The target is a HIT domain-containing protein from Methanoplanus limicola.

Target sequence: MRDHAYIHDGVKIDSTTCPFCHPETKDIIFKNAFWYARWDAFPATRGHLLIIPFRHCAGYFDTTEEEQASLPEMLFACKKILDEKFSSAGYNIVINVGKAADQRVMHCHVHMIPRYTADADDLPGGIRGFVIDRHERVI

Starting binder: SFAARLEELAAMEDPDEKLDLYRELNRDFGDIPEADGMDPEATFRRLRAALEEIVRAYAENGEPERLEMLIN

Folding the sequences together gives this model.
């Protein structure tokens, strides 16, 4: 609930005011020709990062074929980085497309959210808890 | 040290200054300093607590636009 209901005012969604259009070099964890990765400012779990195209486009279905073809490289590189830094037990990879799916910034971004065993029950998986972690169900 | 900066963050009352330091620590947390020997999950929860205080302060001050640039 917190990532939608409490922040909603007056922010224009265009390239001039877009928080993702002008990344500073110090905030880029990894990049390829079409995407960069950064830490989420409101992380759901430790190591939650975003994979964001440099080009301003509203959502994933507005990406070019070249952007689409290059995303797997970013996912695998980011997984390697997260594995080394956080020893995560799994990942949610989520793209919210449109306001109805809780997209707040209308610049395409892919969430990559590390998951950890143990106290992971306090943070529902994926889409707000409709997905139950099978490790925790078996235990 | 990261631990000292985290204590400073927790003690800050001015939300603008608190947000500036939060951004630095959130960026640095991705490369958790080994020298401090900190528990990553406990550290993360302390960062989240500070962020929640900032959000509450801006909401109470009628300045929610200062946070929209951080929410995705």
């Amino acid at each position: 609930m917190r990532d939608h209901a409490y922040i909603h005012d007056g922010v224009k969604i265009d390239s001039t005011t877009c928080p993702f259009c002008h990344p500073e070099t110090k905030d880029i964890i990894f990049k390829n020709a079409f995407w960069y990765a950064r830490w989420d400012a409101f992380p759901a779990t430790r190591g939650h990062l975003l994979i964001i195209p440099f080009r301003h486009c509203a959502g994933y279905f507005d990406t070019t074929e070249e952007e689409q073809a290059s995303l797997p490289e970013m996912l695998f590189a980011c997984k390697k980085i997260l594995d080394e830094k956080f020893s995560s037990a799994g990942y949610n990879i989520v793209i919210n497309v449109g306001k109805a799916a809780d997209q707040r910034v209308m610049h395409c971004h892919v969430h990559m959210i590390p998951r950890y065993t143990a106290d992971a029950d306090d943070l529902p998986g994926g889409i707000r808890g409709f997905v139950i972690d099978r490790h925790e169900r078996v235990i | 040290s990261f631990a000292a900066r985290l204590e400073e963050l927790a003690a800050m009352e001015d939300p603008d200054e608190k947000l500036d330091l939060y951004r630095e620590l959130n960026r640095d947390f991705g490369d958790i300093p080994e020298a401090d020997g900190m528990d990553p999950e406990a550290t993360f929860r302390r960062l989240r607590a500070a962020l929640e205080e900032i959000v509450r302060a801006y909401a109470e001050n009628g300045e929610p636009e200062r946070l929209e640039m951080l929410i995705n």

All structures and binding outcomes here are computational predictions, not measurements.

## Mutant 1: Position 22

Changing tyrosine 22 to isoleucine, in the binder's helix 2, makes computed binding go down. Tyr22 hydrogen-bonds to the backbone of target Ala41, whereas the mutant cannot be placed reliably on the target. Isoleucine is shorter and has no hydroxyl, so it probably removes an anchor.

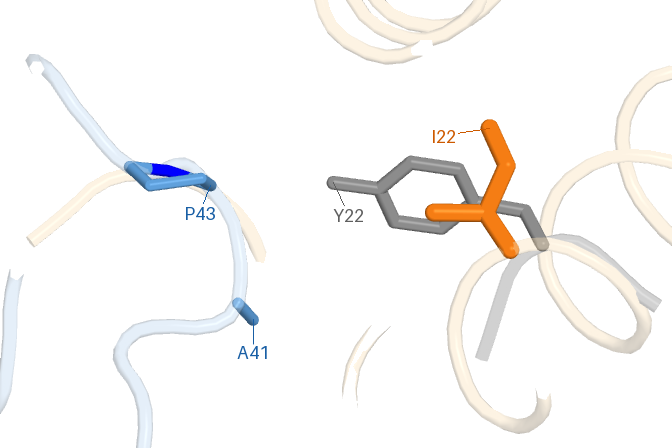
Tyrosine 22 (old, gray) to isoleucine (new, orange), with target Ala41 and Pro43 (blue). Each close-up shows one of several predicted models, with close polar atoms joined by dashes; the text counts only contacts that most of the models share.

## Mutant 2: Position 48

With arginine 48 changed to methionine in helix 3, the design is expected to be a stronger binder. Arg48 hydrogen-bonds to the backbone of target Pro43, while Met48 rests against that proline. A flexible, nonpolar side chain may suit the ring better than a charged one. The binder also shifts, bringing its Asn72 against target Pro19. This mutant becomes the current lead.

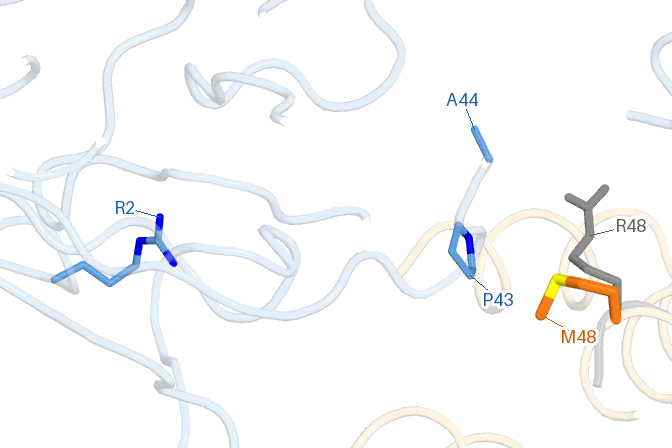
Arginine 48 to methionine, with target Arg2, Pro43 and Ala44.

## Mutant 3: Positions 31 and 67

Aspartate 31 to asparagine and leucine 67 to isoleucine leave computed binding about level. The neutral amide at the end of helix 2 gives up a salt bridge to target Lys85, but hydrogen-bonds to target Trp39 and, through its backbone, to Lys85. As the pose shifts, binder Arg27 and Gly30 lose backbone hydrogen bonds to those same residues, so gains and losses may cancel. Neither side chain at 67 makes a lasting contact. The edits are dropped.

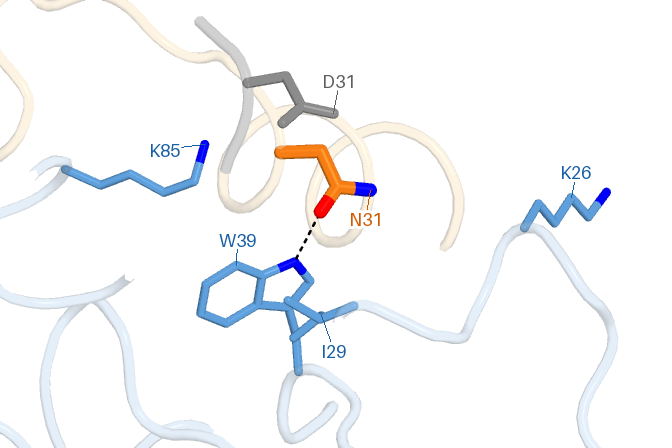
Aspartate 31 to asparagine, with target Lys26, Ile29, Trp39 and Lys85.

## Mutant 4: Positions 32 and 68

Isoleucine 32 to asparagine, in the loop after helix 2, comes with glutamate 68 to alanine in helix 4. Computed binding goes up sharply. The edited residues explain little: neither holds a contact beforehand, and afterward only Ala68 grazes the target, at His8.

The binder does settle differently. Its Asp31 trades the salt bridge for hydrogen bonds to target Trp39 and Lys85, replacing those from Arg27 and Gly30, and its Pro33 now lies against Lys85. The benefit may be indirect, and neither edit can be credited alone. Both enter the current lead.

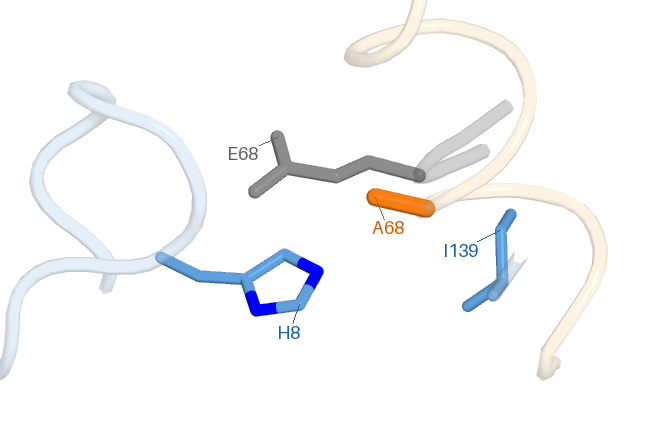
Glutamate 68 to alanine, with target His8 and Ile139.

## Mutant 5: Position 30

The mutant carrying glycine 30 to phenylalanine is expected to be a much weaker binder. Gly30, in helix 2, only brushes target Trp39, Lys85 and Phe86. The new ring presses on these and on target Ile29, Gly47, Leu49 and Leu82, while binder Asp31 loses its hydrogen bond to Trp39. More contact need not mean a better fit: the ring probably crowds a spot where the helix must approach closely. Glycine stays.

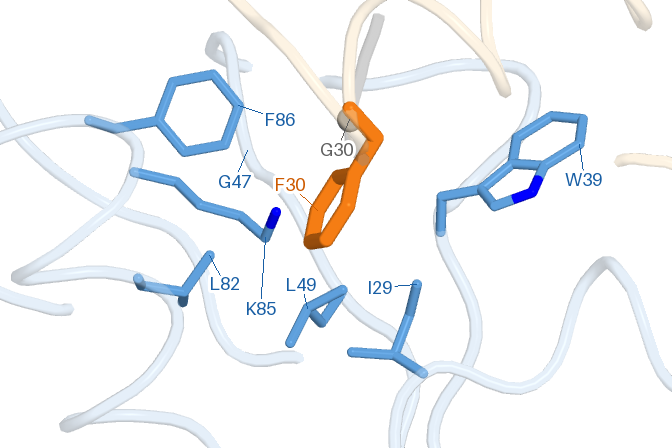
Glycine 30 to phenylalanine, with target Ile29, Trp39, Gly47, Leu49, Leu82, Lys85 and Phe86.

## Mutant 6: Positions 27, 44 and 48

Arginine 27 to proline, phenylalanine 44 to tyrosine and methionine 48 to alanine together send computed binding far down. No trustworthy pose emerges. In the current lead, Arg27 forms a salt bridge with target Asp27, Phe44 covers target Pro43, Thr45 and Arg46, and Met48 meets Pro43. Proline could disrupt helix 2, and alanine offers less packing surface, but this mutant cannot separate the causes. All three edits are discarded.

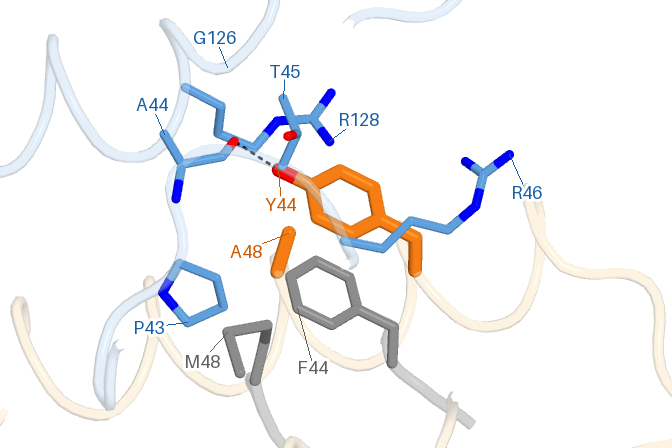
Phenylalanine 44 to tyrosine and methionine 48 to alanine, with target Pro43, Ala44, Thr45, Arg46, Gly126 and Arg128.

## Mutant 7: Positions 29 and 72

Computed binding goes down with phenylalanine 29 to leucine and asparagine 72 to glutamine. Phe29, in helix 2, sits against target Arg46 and Phe86, partners well suited to an aromatic ring, and leucine keeps neither contact. At the binder's C-terminus, faint contacts with target Phe20 and Ala41 give way to equally faint ones with Asp40, Arg104 and Val105. Losing the ring is a plausible cause, though it is not tested alone. The current lead stands.

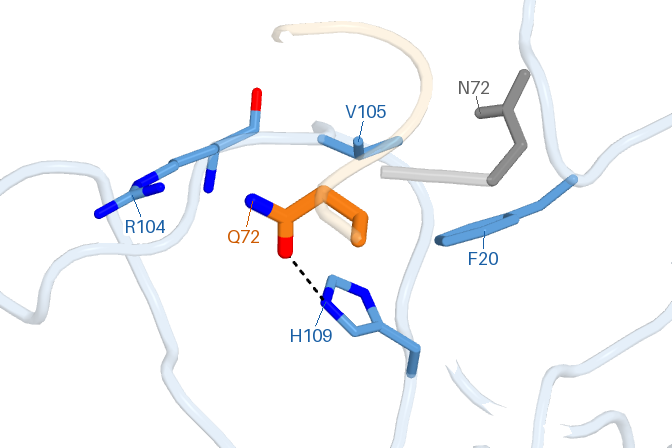
Asparagine 72 to glutamine, with the old binder overlaid on the new pose and target Phe20, Arg104, Val105 and His109.

## Mutant 8: Positions 67, 71 and 72

Leucine 67 to isoleucine, isoleucine 71 to methionine and asparagine 72 to tyrosine make little difference to computed binding. Position 67 loses its light touch on target Phe42, but the loosely held tail gains contacts. Met71 meets target Phe42 and Arg104, while Tyr72 nestles among target Pro19, Phe20, Ala41, Leu50 and Val105 and makes a backbone hydrogen bond to His109. Why this brings no gain is unclear, and the edits are not kept.

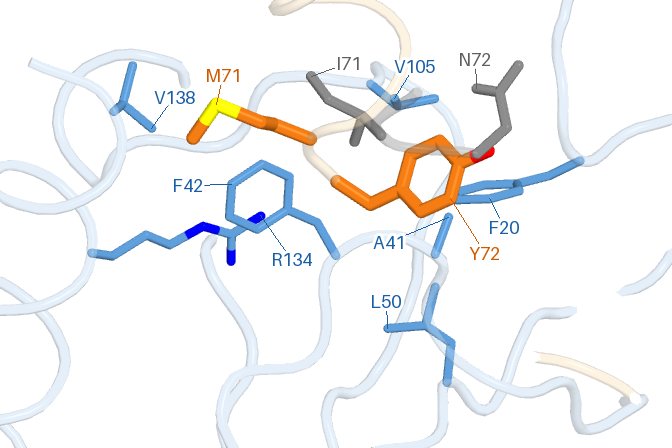
Asparagine 72 to tyrosine and isoleucine 71 to methionine, with the old binder overlaid on the new pose and target Phe20, Ala41, Phe42, Leu50, Val105, Arg134 and Val138.

## Mutant 9: Position 31

On its own, aspartate 31 to asparagine leaves computed binding essentially unchanged. Both residues hydrogen-bond to target Trp39 and use their backbone to reach target Lys85. In this pose, hydrogen bonding seems to matter more than the negative charge. The current lead keeps Asp31.

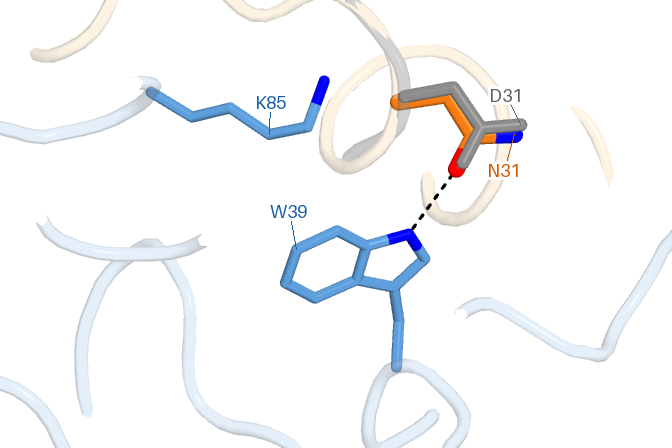
Aspartate 31 to asparagine, with target Trp39 and Lys85.

## Mutant 10: Positions 33 and 67

Proline 33 to alanine, paired with leucine 67 to glycine, is expected to give a far weaker binder. In the loop, Pro33 leans on target Lys85 and Phe86, whereas alanine reaches only Phe86. Gly67 loses the slight contact with target Phe42. Both edits also loosen the backbone, which could unsettle the loop or helix 4. Neither is retained.

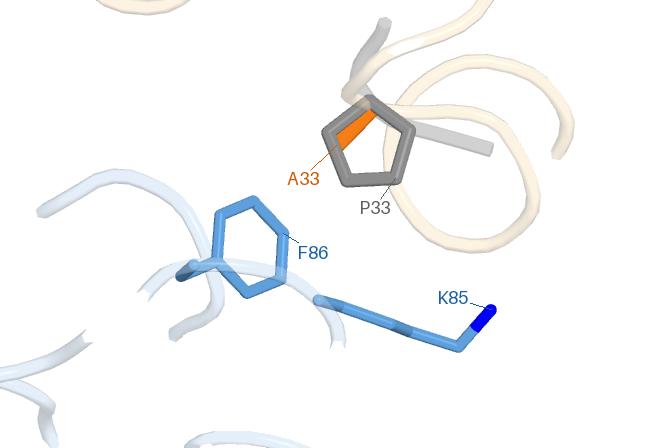
Proline 33 to alanine, with target Lys85 and Phe86.

## Mutant 11: Position 70

Computed binding holds about steady when leucine 70 changes to histidine in helix 4. The more polar side chain no longer rests on target Phe42. Binder Met69 and Ile71 pick up contacts with target Thr17 and Ala41, respectively, which may compensate. Leu70 remains.

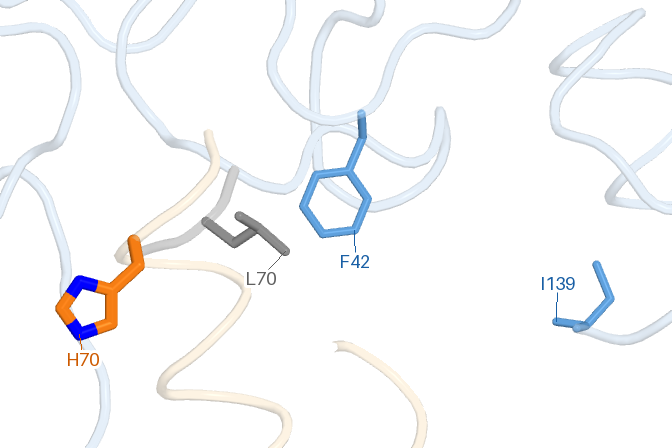
Leucine 70 to histidine, with target Phe42 and Ile139.

## Mutant 12: Positions 29 and 67

Phenylalanine 29 to tyrosine with leucine 67 to valine is expected to bind about as well as the current lead. Unlike the earlier leucine, Tyr29 preserves the contacts with target Arg46 and Phe86, consistent with a preference for an aromatic ring. Val67 still skims target Phe42. New backbone hydrogen bonds from binder Asn72 to target His109 and His111 bring no net benefit, and the edits are set aside.

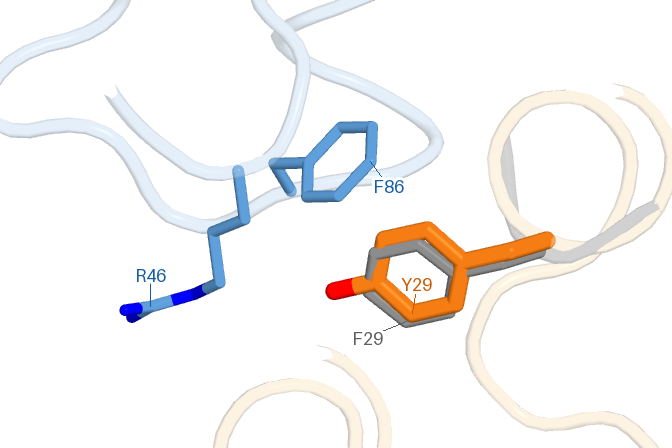
Phenylalanine 29 to tyrosine, with target Arg46 and Phe86.

## Mutant 13: Positions 44 and 51

Two edits in helix 3, phenylalanine 44 to tyrosine and leucine 51 to alanine, scarcely move computed binding. Tyr44 keeps the ring's contacts and adds hydrogen bonds to the backbone of target Pro43 and Ala44. Ala51 still reaches target Phe42 despite its smaller size. The edits may each be harmless or may offset one another. The current lead is unchanged.

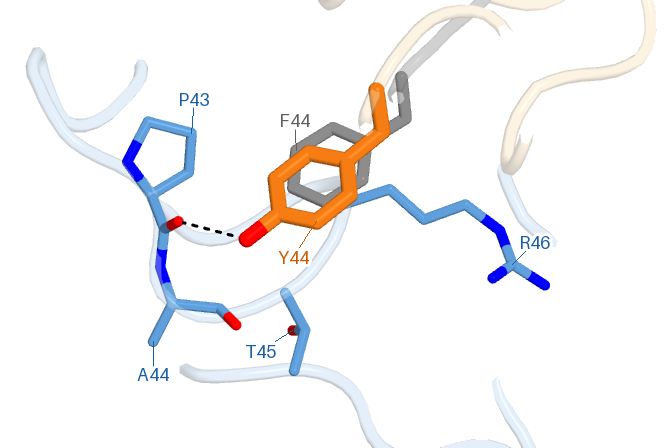
Phenylalanine 44 to tyrosine, with target Pro43, Ala44, Thr45 and Arg46.

## Mutant 14: Positions 40, 44 and 70

Combining proline 40 to methionine, phenylalanine 44 to methionine and leucine 70 to phenylalanine makes computed binding go down steeply. The mutant has no dependable placement. In the current lead, Pro40 grazes target Arg46, Leu70 meets target Phe42, and Phe44 spreads over target Pro43, Thr45 and Arg46. Losing that flat ring may be costly, but the other edits could also contribute. None is carried forward.

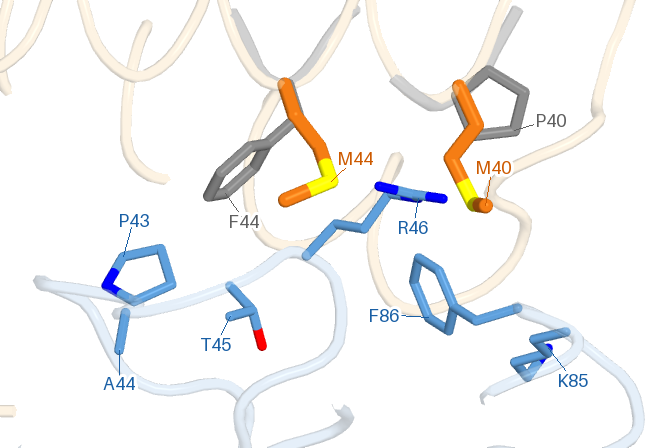
Phenylalanine 44 to methionine and proline 40 to methionine, overlaid on the earlier pose, with target Pro43, Ala44, Thr45, Arg46, Lys85 and Phe86.

## Mutant 15: Positions 31, 70 and 72

With aspartate 31 to asparagine, leucine 70 to tyrosine and asparagine 72 to serine, the design is expected to be a stronger binder. Asn31 keeps the existing hydrogen bonds. Tyr70 puts an aromatic ring against target Phe42, where binder Leu67 now also sits more firmly. Unlike the loosely held Asn72, Ser72 tucks against target Phe20, Leu50 and His109 and hydrogen-bonds to Asp40, a fit its small size and hydroxyl may allow.

Since Asn31 alone made no difference, the gain probably involves position 70, position 72 or both. This mutant becomes the current lead.

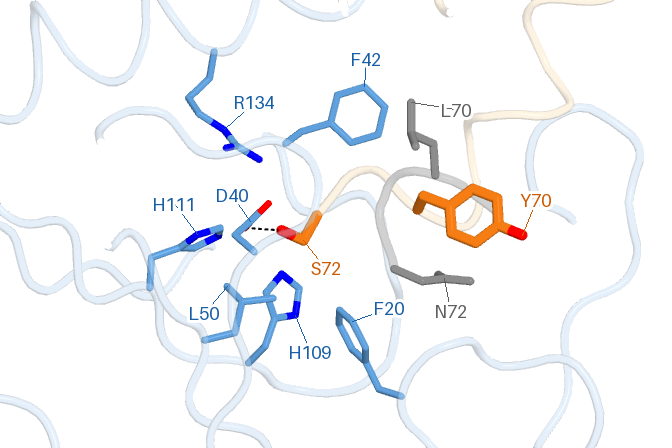
Asparagine 72 to serine and leucine 70 to tyrosine, with the old binder overlaid on the new pose and target Phe20, Asp40, Phe42, Leu50, His109, His111 and Arg134.

## Mutant 16: Position 65

Glutamate 65 to tyrosine, in helix 4, has no clear effect on computed binding. The edit removes a negative charge that brushes target Asp9 and lays a ring against target Val11. This site seems peripheral, and Glu65 stays.

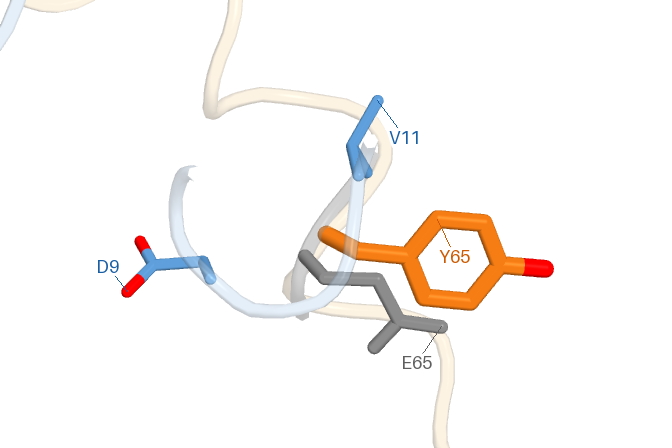
Glutamate 65 to tyrosine, with target Asp9 and Val11.

## Mutant 17: Position 44

Tested alone, phenylalanine 44 to tyrosine leaves computed binding much the same. The ring still covers target Pro43, Thr45 and Arg46, and the hydroxyl again bonds to the backbone of Pro43 and Ala44. Those bonds may only repay the cost of displacing water. This tolerance suggests that mutant 6 suffered from its other edits. Phe44 is kept.

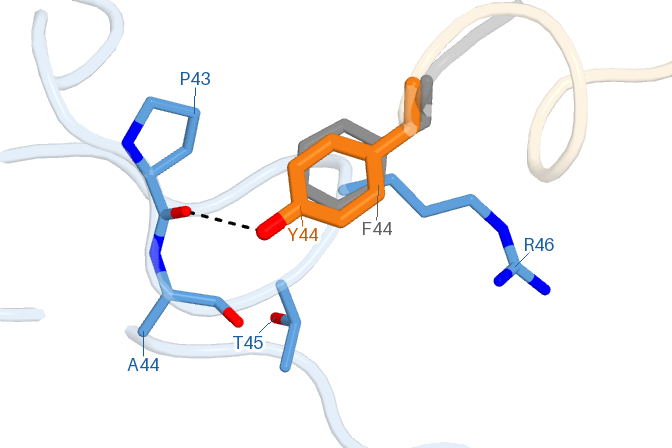
Phenylalanine 44 to tyrosine, with target Pro43, Ala44, Thr45 and Arg46.

## What the target wants

Mutant 15 is the best design overall and is expected to be a much stronger binder than the starting design. It carries Asn31, Asn32, Met48, Ala68, Tyr70 and Ser72.

Final binder: SFAARLEELAAMEDPDEKLDLYRELNRDFGNNPEADGMDPEATFRRLMAALEEIVRAYAENGEPERLAMYIS

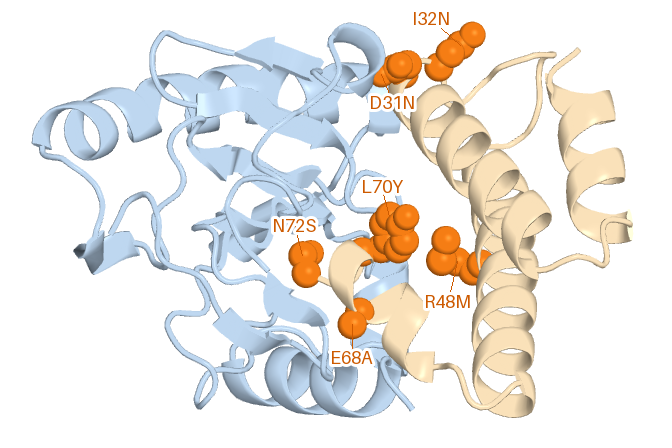
The final complex, with the target pale blue, the binder pale orange and side chains that differ from the start as orange spheres.

The predictions favor a binder that grips the target loop from Asp40 to Arg46. On the binder, Tyr22 and Asn26 hydrogen-bond to that loop's backbone, aromatic rings at 29 and 44 flank target Arg46, and Met48 is preferred to arginine beside target Pro43. Binder Leu51, Leu67, Tyr70 and Ile71 surround target Phe42, with some room for substitution.

Near target Trp39, Lys85 and Phe86, the predictions favor glycine at binder position 30, aspartate or asparagine at 31, and proline at 33. Asn32 and Ala68 are favored as a pair, and Ser72, which reaches target Asp40, is favored in company with Tyr70.

They argue against replacing Tyr22 with isoleucine or putting a bulky ring at 30. Less certainly, because these edits came in groups, they warn against removing the rings at 29, 33 or 44, placing proline or glycine within a helix, and trimming Met48. Extra contacts alone do not reliably raise computed binding.